Biochemist: The target is a type 11 methyltransferase from Actinomycetes, possibly just one domain. Where is the site?

Structural biologist: Along the edge and face of a sheet, with neighbouring helices and a loop. Every structure and binding effect here is computed, not measured.

Biochemist: The target sequence is MKAAEVLRPGGRLAAFWHVFEPPPIVAENLAAVYRRLIPGFPPRESGPRKPALDGYRPLLARAAGGIREAGAFGESEEWRFGWQRFYTRDEWLDQMPTSGILTRLPPDALSEVLAEAGAAIDGIGGGFTMAYVTVVVTAARL

The starting minibinder is QARFFAFGKDGEKLRKVKTKSGKKLLSKIQEEMYEESAIAIARAIAKRHGLKLNVDNIVVTSDPSDF

The predicted pose of the binder on its target:
């Protein structure tokens, strides 16, 4: 792991992720758009939604394991903290093209998805507040 | 999508940091969020552990091979 080579003893390394959970009404309205316009988008699931953070546990473990295997770091620690960000319609649409499933669309199809997603956001008030939990794995260089 | 940062002892610059990969993978808003988050987290870690921090010398990357 090259991080040990660029850090002298006393330095610190961290990996972090922003885990977001959109409000249920936002999630449902946007998913309805995707189900209509994106071939192969998964059907609506019934049953309780799993917390988004659960999907990150393997990634956190892998980061901690990589730090341990490098042999040059102290025990890793995990940090979490919650925060929120309000997105206007246009702010949210600006970031949508970097989403995995949307990155595969041709430009015309992407434009249609963005137009329909924008209309859906307008229908729920023109913006929304995203909830985030930031998770961090960090260790000191020994 | 993971982000990584590192900072040196007593705020020192890191050695041998490669040029970041040039391709922009996220929106301007998200890239700014990750940069601001890295600084805020580094400050929190530095405070908890009694460390000196120079925010100009924090290295943030989406690719750990940039180190």

How do they meet?

Structural biologist: The binder's first strand pairs with the target's strand from Arg12 to Phe16, while its helix lies across target Phe16, Trp79, Phe81 and Trp83.

Biochemist: Is F7E + I45M an upgrade?

Structural biologist: More of a predicted sidegrade, so the start remains the running best. Binder Glu7 loses phenylalanine's strand pairing with target Arg12, while helix residue Met45 trades Arg12 for target Ala14. The binder shifts, and new contacts elsewhere may compensate.

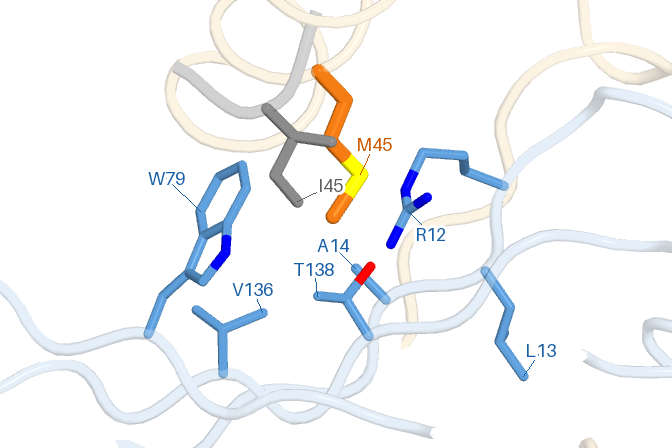
I45M near target Arg12, Ala14 and Trp79, with the old side chain gray, the new orange and target residues blue. These views use one predicted model apiece and draw its polar contacts as dashes; some don't hold up in repeat predictions, and the text doesn't count them.

Biochemist: True or false: with R3V + F7M, the binder no longer binds as well as the running best.

Structural biologist: True, it is predicted to bind less well. Both strand positions keep their backbone bonds to target Phe16 and Arg12, but binder Ala6 and Phe67 lose hydrophobic contacts, which may explain the decline.

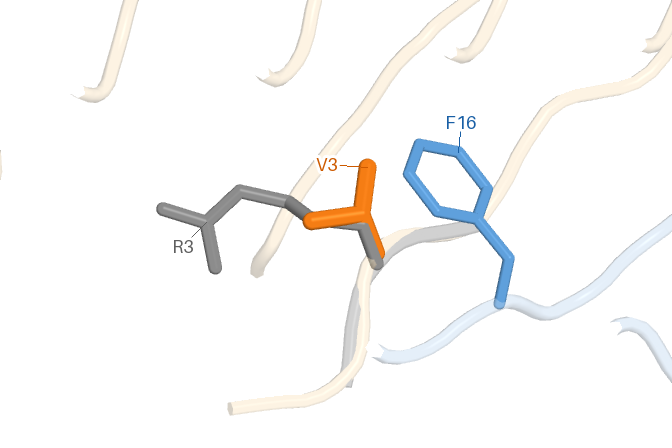
R3V beside target Phe16.

Biochemist: What does G8D + K16G do to the interaction?

Structural biologist: It tightens the modelled interaction, giving a new running best. In the binder's loop, Gly8 hardly reached the target; Asp8 touches target Leu7, hydrogen-bonds to Arg8's backbone and pairs with its positive charge. Binder Lys16 had little contact to lose. Asp8 plausibly helps, though neither replacement appears alone.

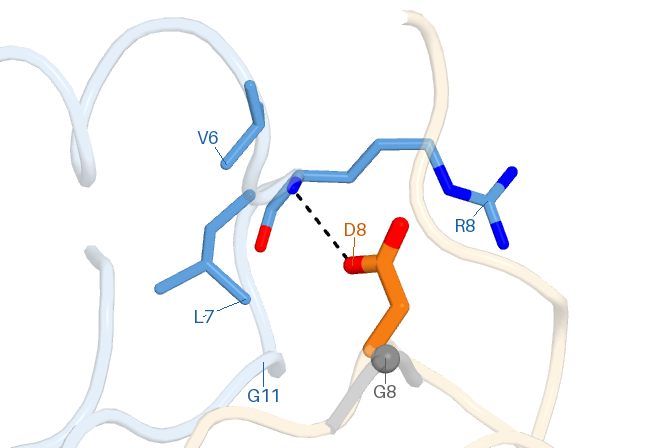
G8D near target Leu7 and Arg8.

Biochemist: Does R3Q + K9E + E12Q + Y34F bring stronger binding?

Structural biologist: No, predicted binding weakens sharply. Binder Gln3 loses strand pairing with target Phe16, and loop residues Glu9 and Gln12 lose a hydrogen bond and a salt bridge to target Arg8. Helix residue Phe34 keeps tyrosine's contacts, so I suspect the strand and loop.

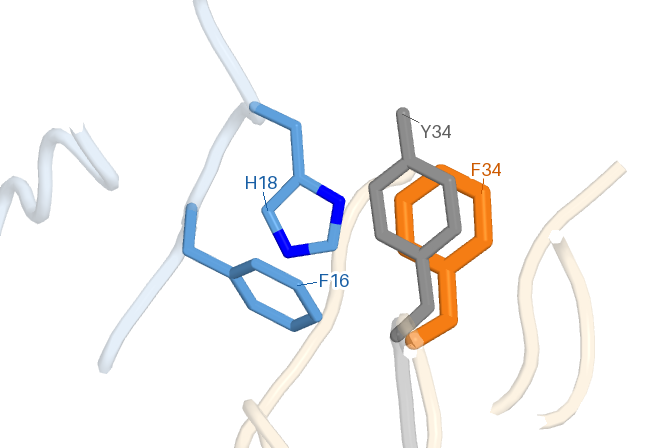
Y34F beside target Phe16 and His18.

Biochemist: Is binding preserved, improved or reduced following S27T + I29L + R48K + F67L?

Structural biologist: Preserved in the prediction, so the running best stands. Binder Thr27 and Lys48 retain contact with target Gln95 and Trp79, while Leu29 moves from target Glu91 to Arg85. Terminal Leu67 exchanges phenylalanine's broad packing for a backbone bond to target Ala3, perhaps an even trade.

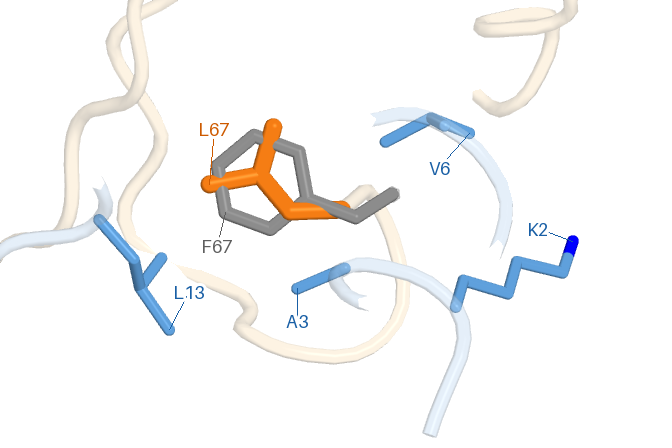
F67L near target Lys2, Ala3, Val6 and Leu13.

Biochemist: Gain, loss or no change from D8Q + L26S + S37Y + F67Y?

Structural biologist: A large predicted loss. Binder Gln8 lacks the salt bridge, helix residue Tyr37 loses serine's hydrogen bond to target His18, and Tyr67 only grazes the target. Loop position 26 stays peripheral. Tyrosine may be too bulky at 37.

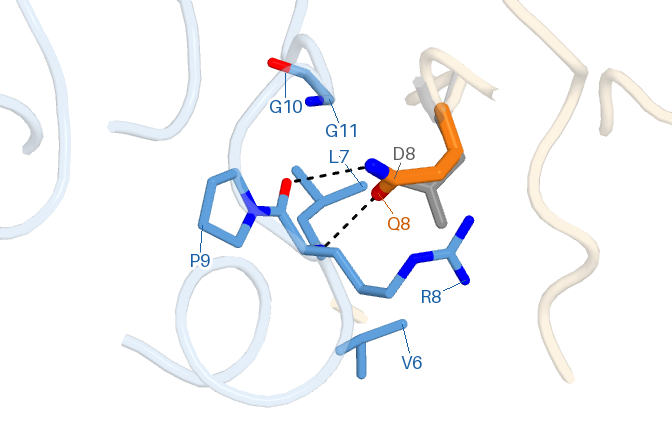
D8Q near target Leu7 and Arg8.

Biochemist: Is D8Q + S37G an upgrade?

Structural biologist: No, a predicted sidegrade, and it isn't kept. Binder Gln8 bonds to the backbone of target Val6 and Arg8, while binder Asp10 picks up a salt bridge to Arg8. Gly37 gives up the His18 bond. Apparently neither Asp8 nor Ser37 is indispensable.

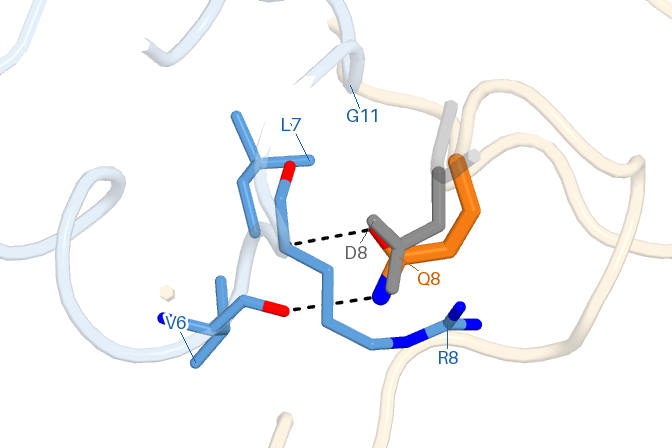
D8Q near target Val6, Leu7 and Arg8.

Biochemist: True or false: D8E + L25A + L26H + M33F leaves binding weaker.

Structural biologist: True, far weaker by prediction. Binder Glu8 keeps the backbone bond, but both it and Glu12 lack salt bridges to target Arg8. In the helix, Phe33 loses methionine's contact with target Arg85. Loop residue Ala25 leaves target Thr98 as His26 meets it. Weaker loop anchoring may contribute.

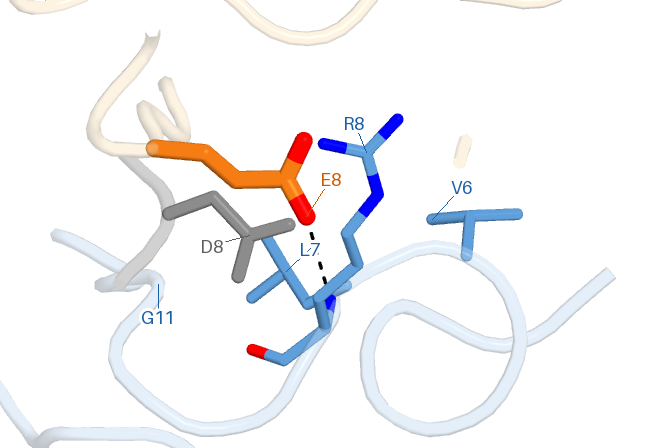
D8E near target Leu7, Arg8 and Gly11.

Biochemist: What does Q1Y + A6G + L14P + H49R do?

Structural biologist: It loosens the predicted interaction. Binder Gly6 and Pro14 abandon target Leu7, while Tyr1 stays marginal. Helix residue Arg49 turns a hydrogen bond with target Glu77 into a salt bridge, but sits near positive Arg12. The binder shifts and unpairs from target Phe16, probably a costly change.

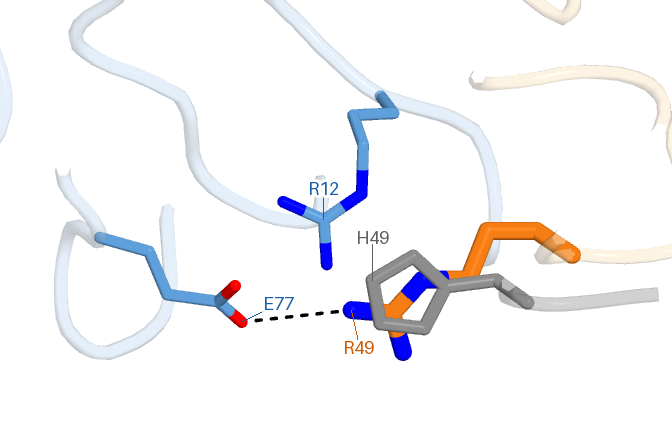
H49R near target Arg12 and Glu77.

Biochemist: Does F4H + K9F strengthen binding?

Structural biologist: No, modelled binding weakens greatly. Binder His4 still meets target Ala15, though it is more polar than phenylalanine. Phe9 loses lysine's backbone bond to target Arg8, and the binder shifts. Either replacement could be responsible.

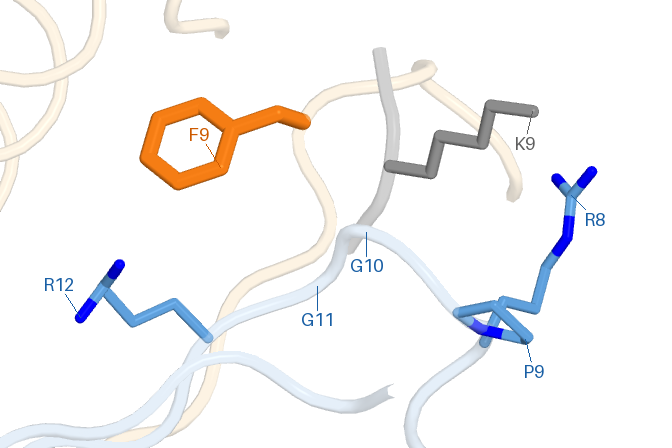
K9F near target Arg8, Gly10 and Arg12.

Biochemist: Preserved, improved or reduced with F7W + I41L?

Structural biologist: Reduced, the prediction says. Binder Trp7 keeps target Arg12, and helix residue Leu41 keeps target Phe16, Phe81 and Val136. However, binder Ala6 and Asp8 slip off target Leu7, so altered shape may disturb nearby packing.

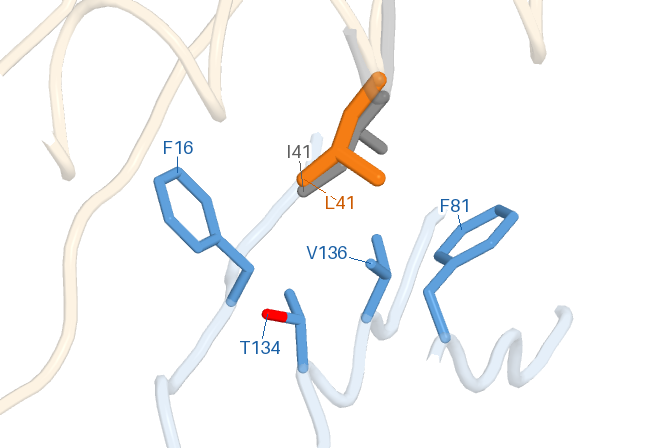
I41L near target Phe16, Phe81 and Val136.

Biochemist: Gain, loss or no change from F5V + Y34I + I45Q + S65W?

Structural biologist: A predicted loss. Binder Val5 keeps its strand pairing but no longer packs against target Ala14, and Ile34 recedes from target Phe16 and His18. Polar Gln45 bonds to target Arg12 but leaves Trp79 and Thr138; Trp65 stays peripheral. Thinner hydrophobic packing is a likely cause.

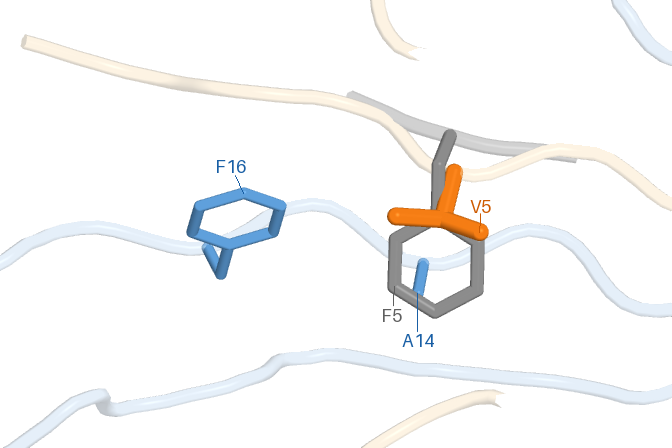
F5V beside target Ala14 and Phe16.

Biochemist: Is A6W + R15W + S37G + F67I an upgrade?

Structural biologist: No, a steep predicted downgrade. Binder Trp6 adds contact with target Val6, but loop residue Trp15 loses arginine's bond to the backbone of target Glu5, and Ile67 retains only target Leu13. Gly37 was tolerated earlier, so suspicion falls on the others.

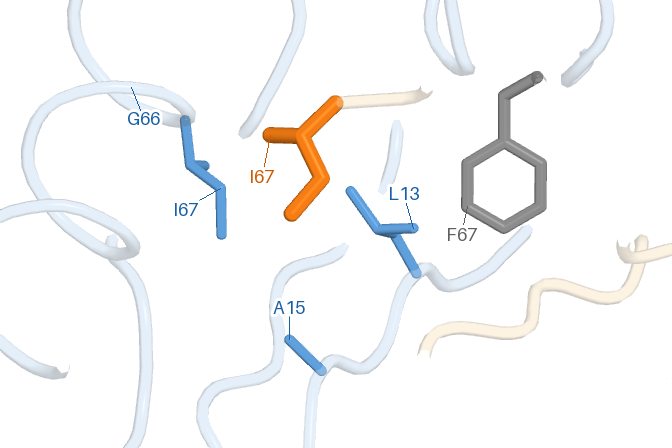
F67I near target Leu13 and Ala15, with the old binder laid onto the new pose.

Biochemist: True or false: F7Y + D8N + E12D + R48K binds less well.

Structural biologist: True, as predicted. Binder Tyr7 and Lys48 keep their contacts, but neutral Asn8 and shorter Asp12 both lose salt bridges to target Arg8. Leaving that charge unpartnered may be the cost.

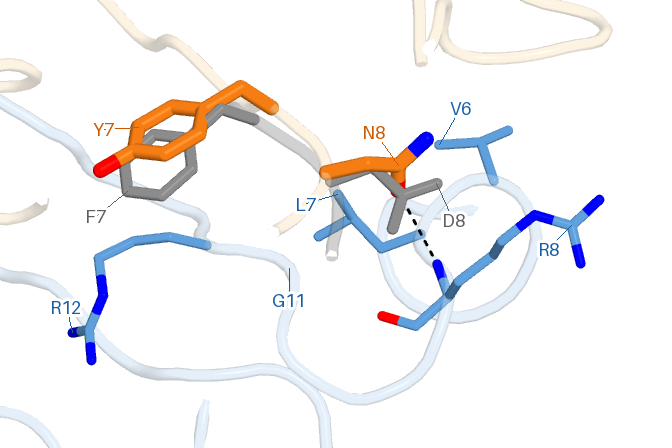
D8N and F7Y near target Arg8 and Arg12.

Biochemist: What does Q1E + Y34L do?

Structural biologist: It loosens the computed interaction. Binder position 1 remains marginal, while Leu34 keeps target Phe16 but loses His18, suggesting that an aromatic ring reaches it better.

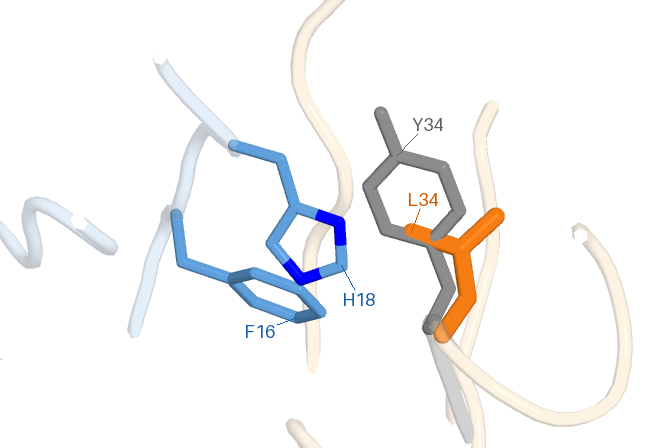
Y34L beside target Phe16 and His18.

Biochemist: Does R15L + L26F + Q30R + M33D bring stronger binding?

Structural biologist: No, much weaker binding is expected. Binder Asp33 gains a salt bridge to target Arg85 but loses His18 and Tyr132; charge probably suits this aromatic patch poorly. Binder Leu15 and Arg30 lose hydrogen bonds to target Glu5 and Tyr87, and Phe26 stays peripheral.

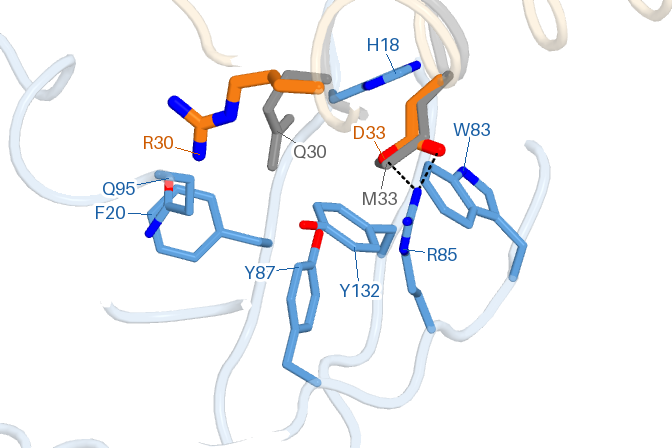
M33D and Q30R near target Trp83, Arg85, Tyr87 and Tyr132.

Biochemist: Preserved, improved or reduced after A6V + E12N + R15Y + S27E?

Structural biologist: Greatly reduced in the model. The binder shifts, and the replaced positions lose their respective holds on target Leu7 and Leu13, Arg8, Glu5, and Gln95. The cause can't be narrowed to one.

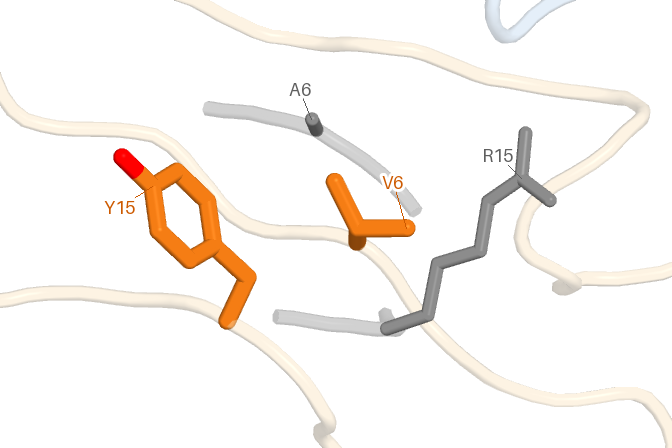
A6V and R15Y, with the old binder laid onto the new pose and no target residue close enough to draw.

Biochemist: Gain, loss or no change from F5L + L25P + L51I + F67L?

Structural biologist: A predicted gain, and it is carried forward. Binder Leu5 keeps phenylalanine's strand contacts, loop residue Ile51 settles against target Arg12, and Leu67 swaps packing for backbone bonds to target Lys2 and Ala3. Pro25 has little contact but might stiffen its loop. Leu67 also appeared in a neutral variant, so credit remains unassigned.

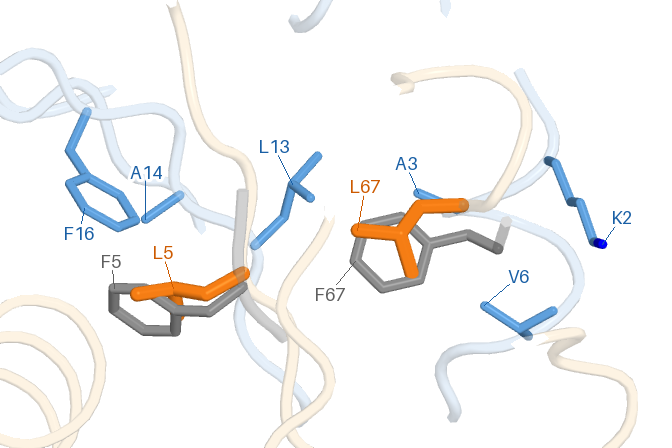
F5L and F67L near target Lys2, Ala3, Ala14 and Phe16.

Biochemist: Which design is best overall?

Structural biologist: That one, which also carries G8D + K16G and is predicted to bind better than the start, with a confidently modelled interface: QARFLAFDKDGEKLRGVKTKSGKKPLSKIQEEMYEESAIAIARAIAKRHGIKLNVDNIVVTSDPSDL

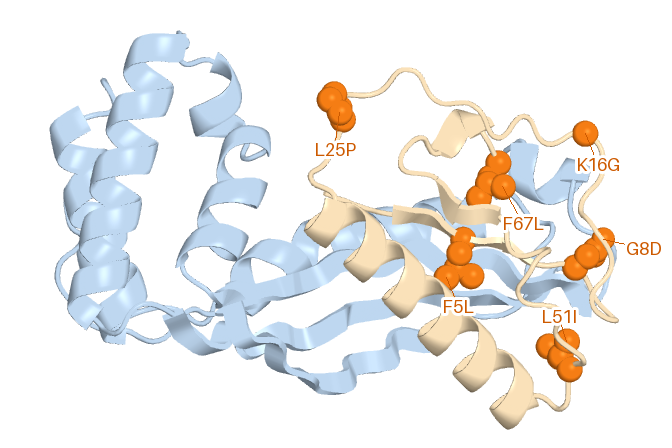
The final complex, target pale blue and binder pale orange, with side chains that differ from the start as orange spheres.

Biochemist: So what does this target want?

Structural biologist: The predictions favor a binder strand paired through positions 3, 5 and 7 with target Phe16, Ala14 and Arg12, with leucine or phenylalanine at 5 and alanine at 6. The following loop does best with Lys9 retained and acidic partners for target Arg8, such as Asp8 and Glu12.

In the binder's helix, they favor hydrophobic Met33, Ile41 and Ile45 over the target's aromatic face, an aromatic at 34 and a small residue at 37. Leucine suits terminal position 67. They discourage stripping the loop's acids, replacing Ala6 or Arg15, and putting charge at 33, although all these lessons come from combined replacements.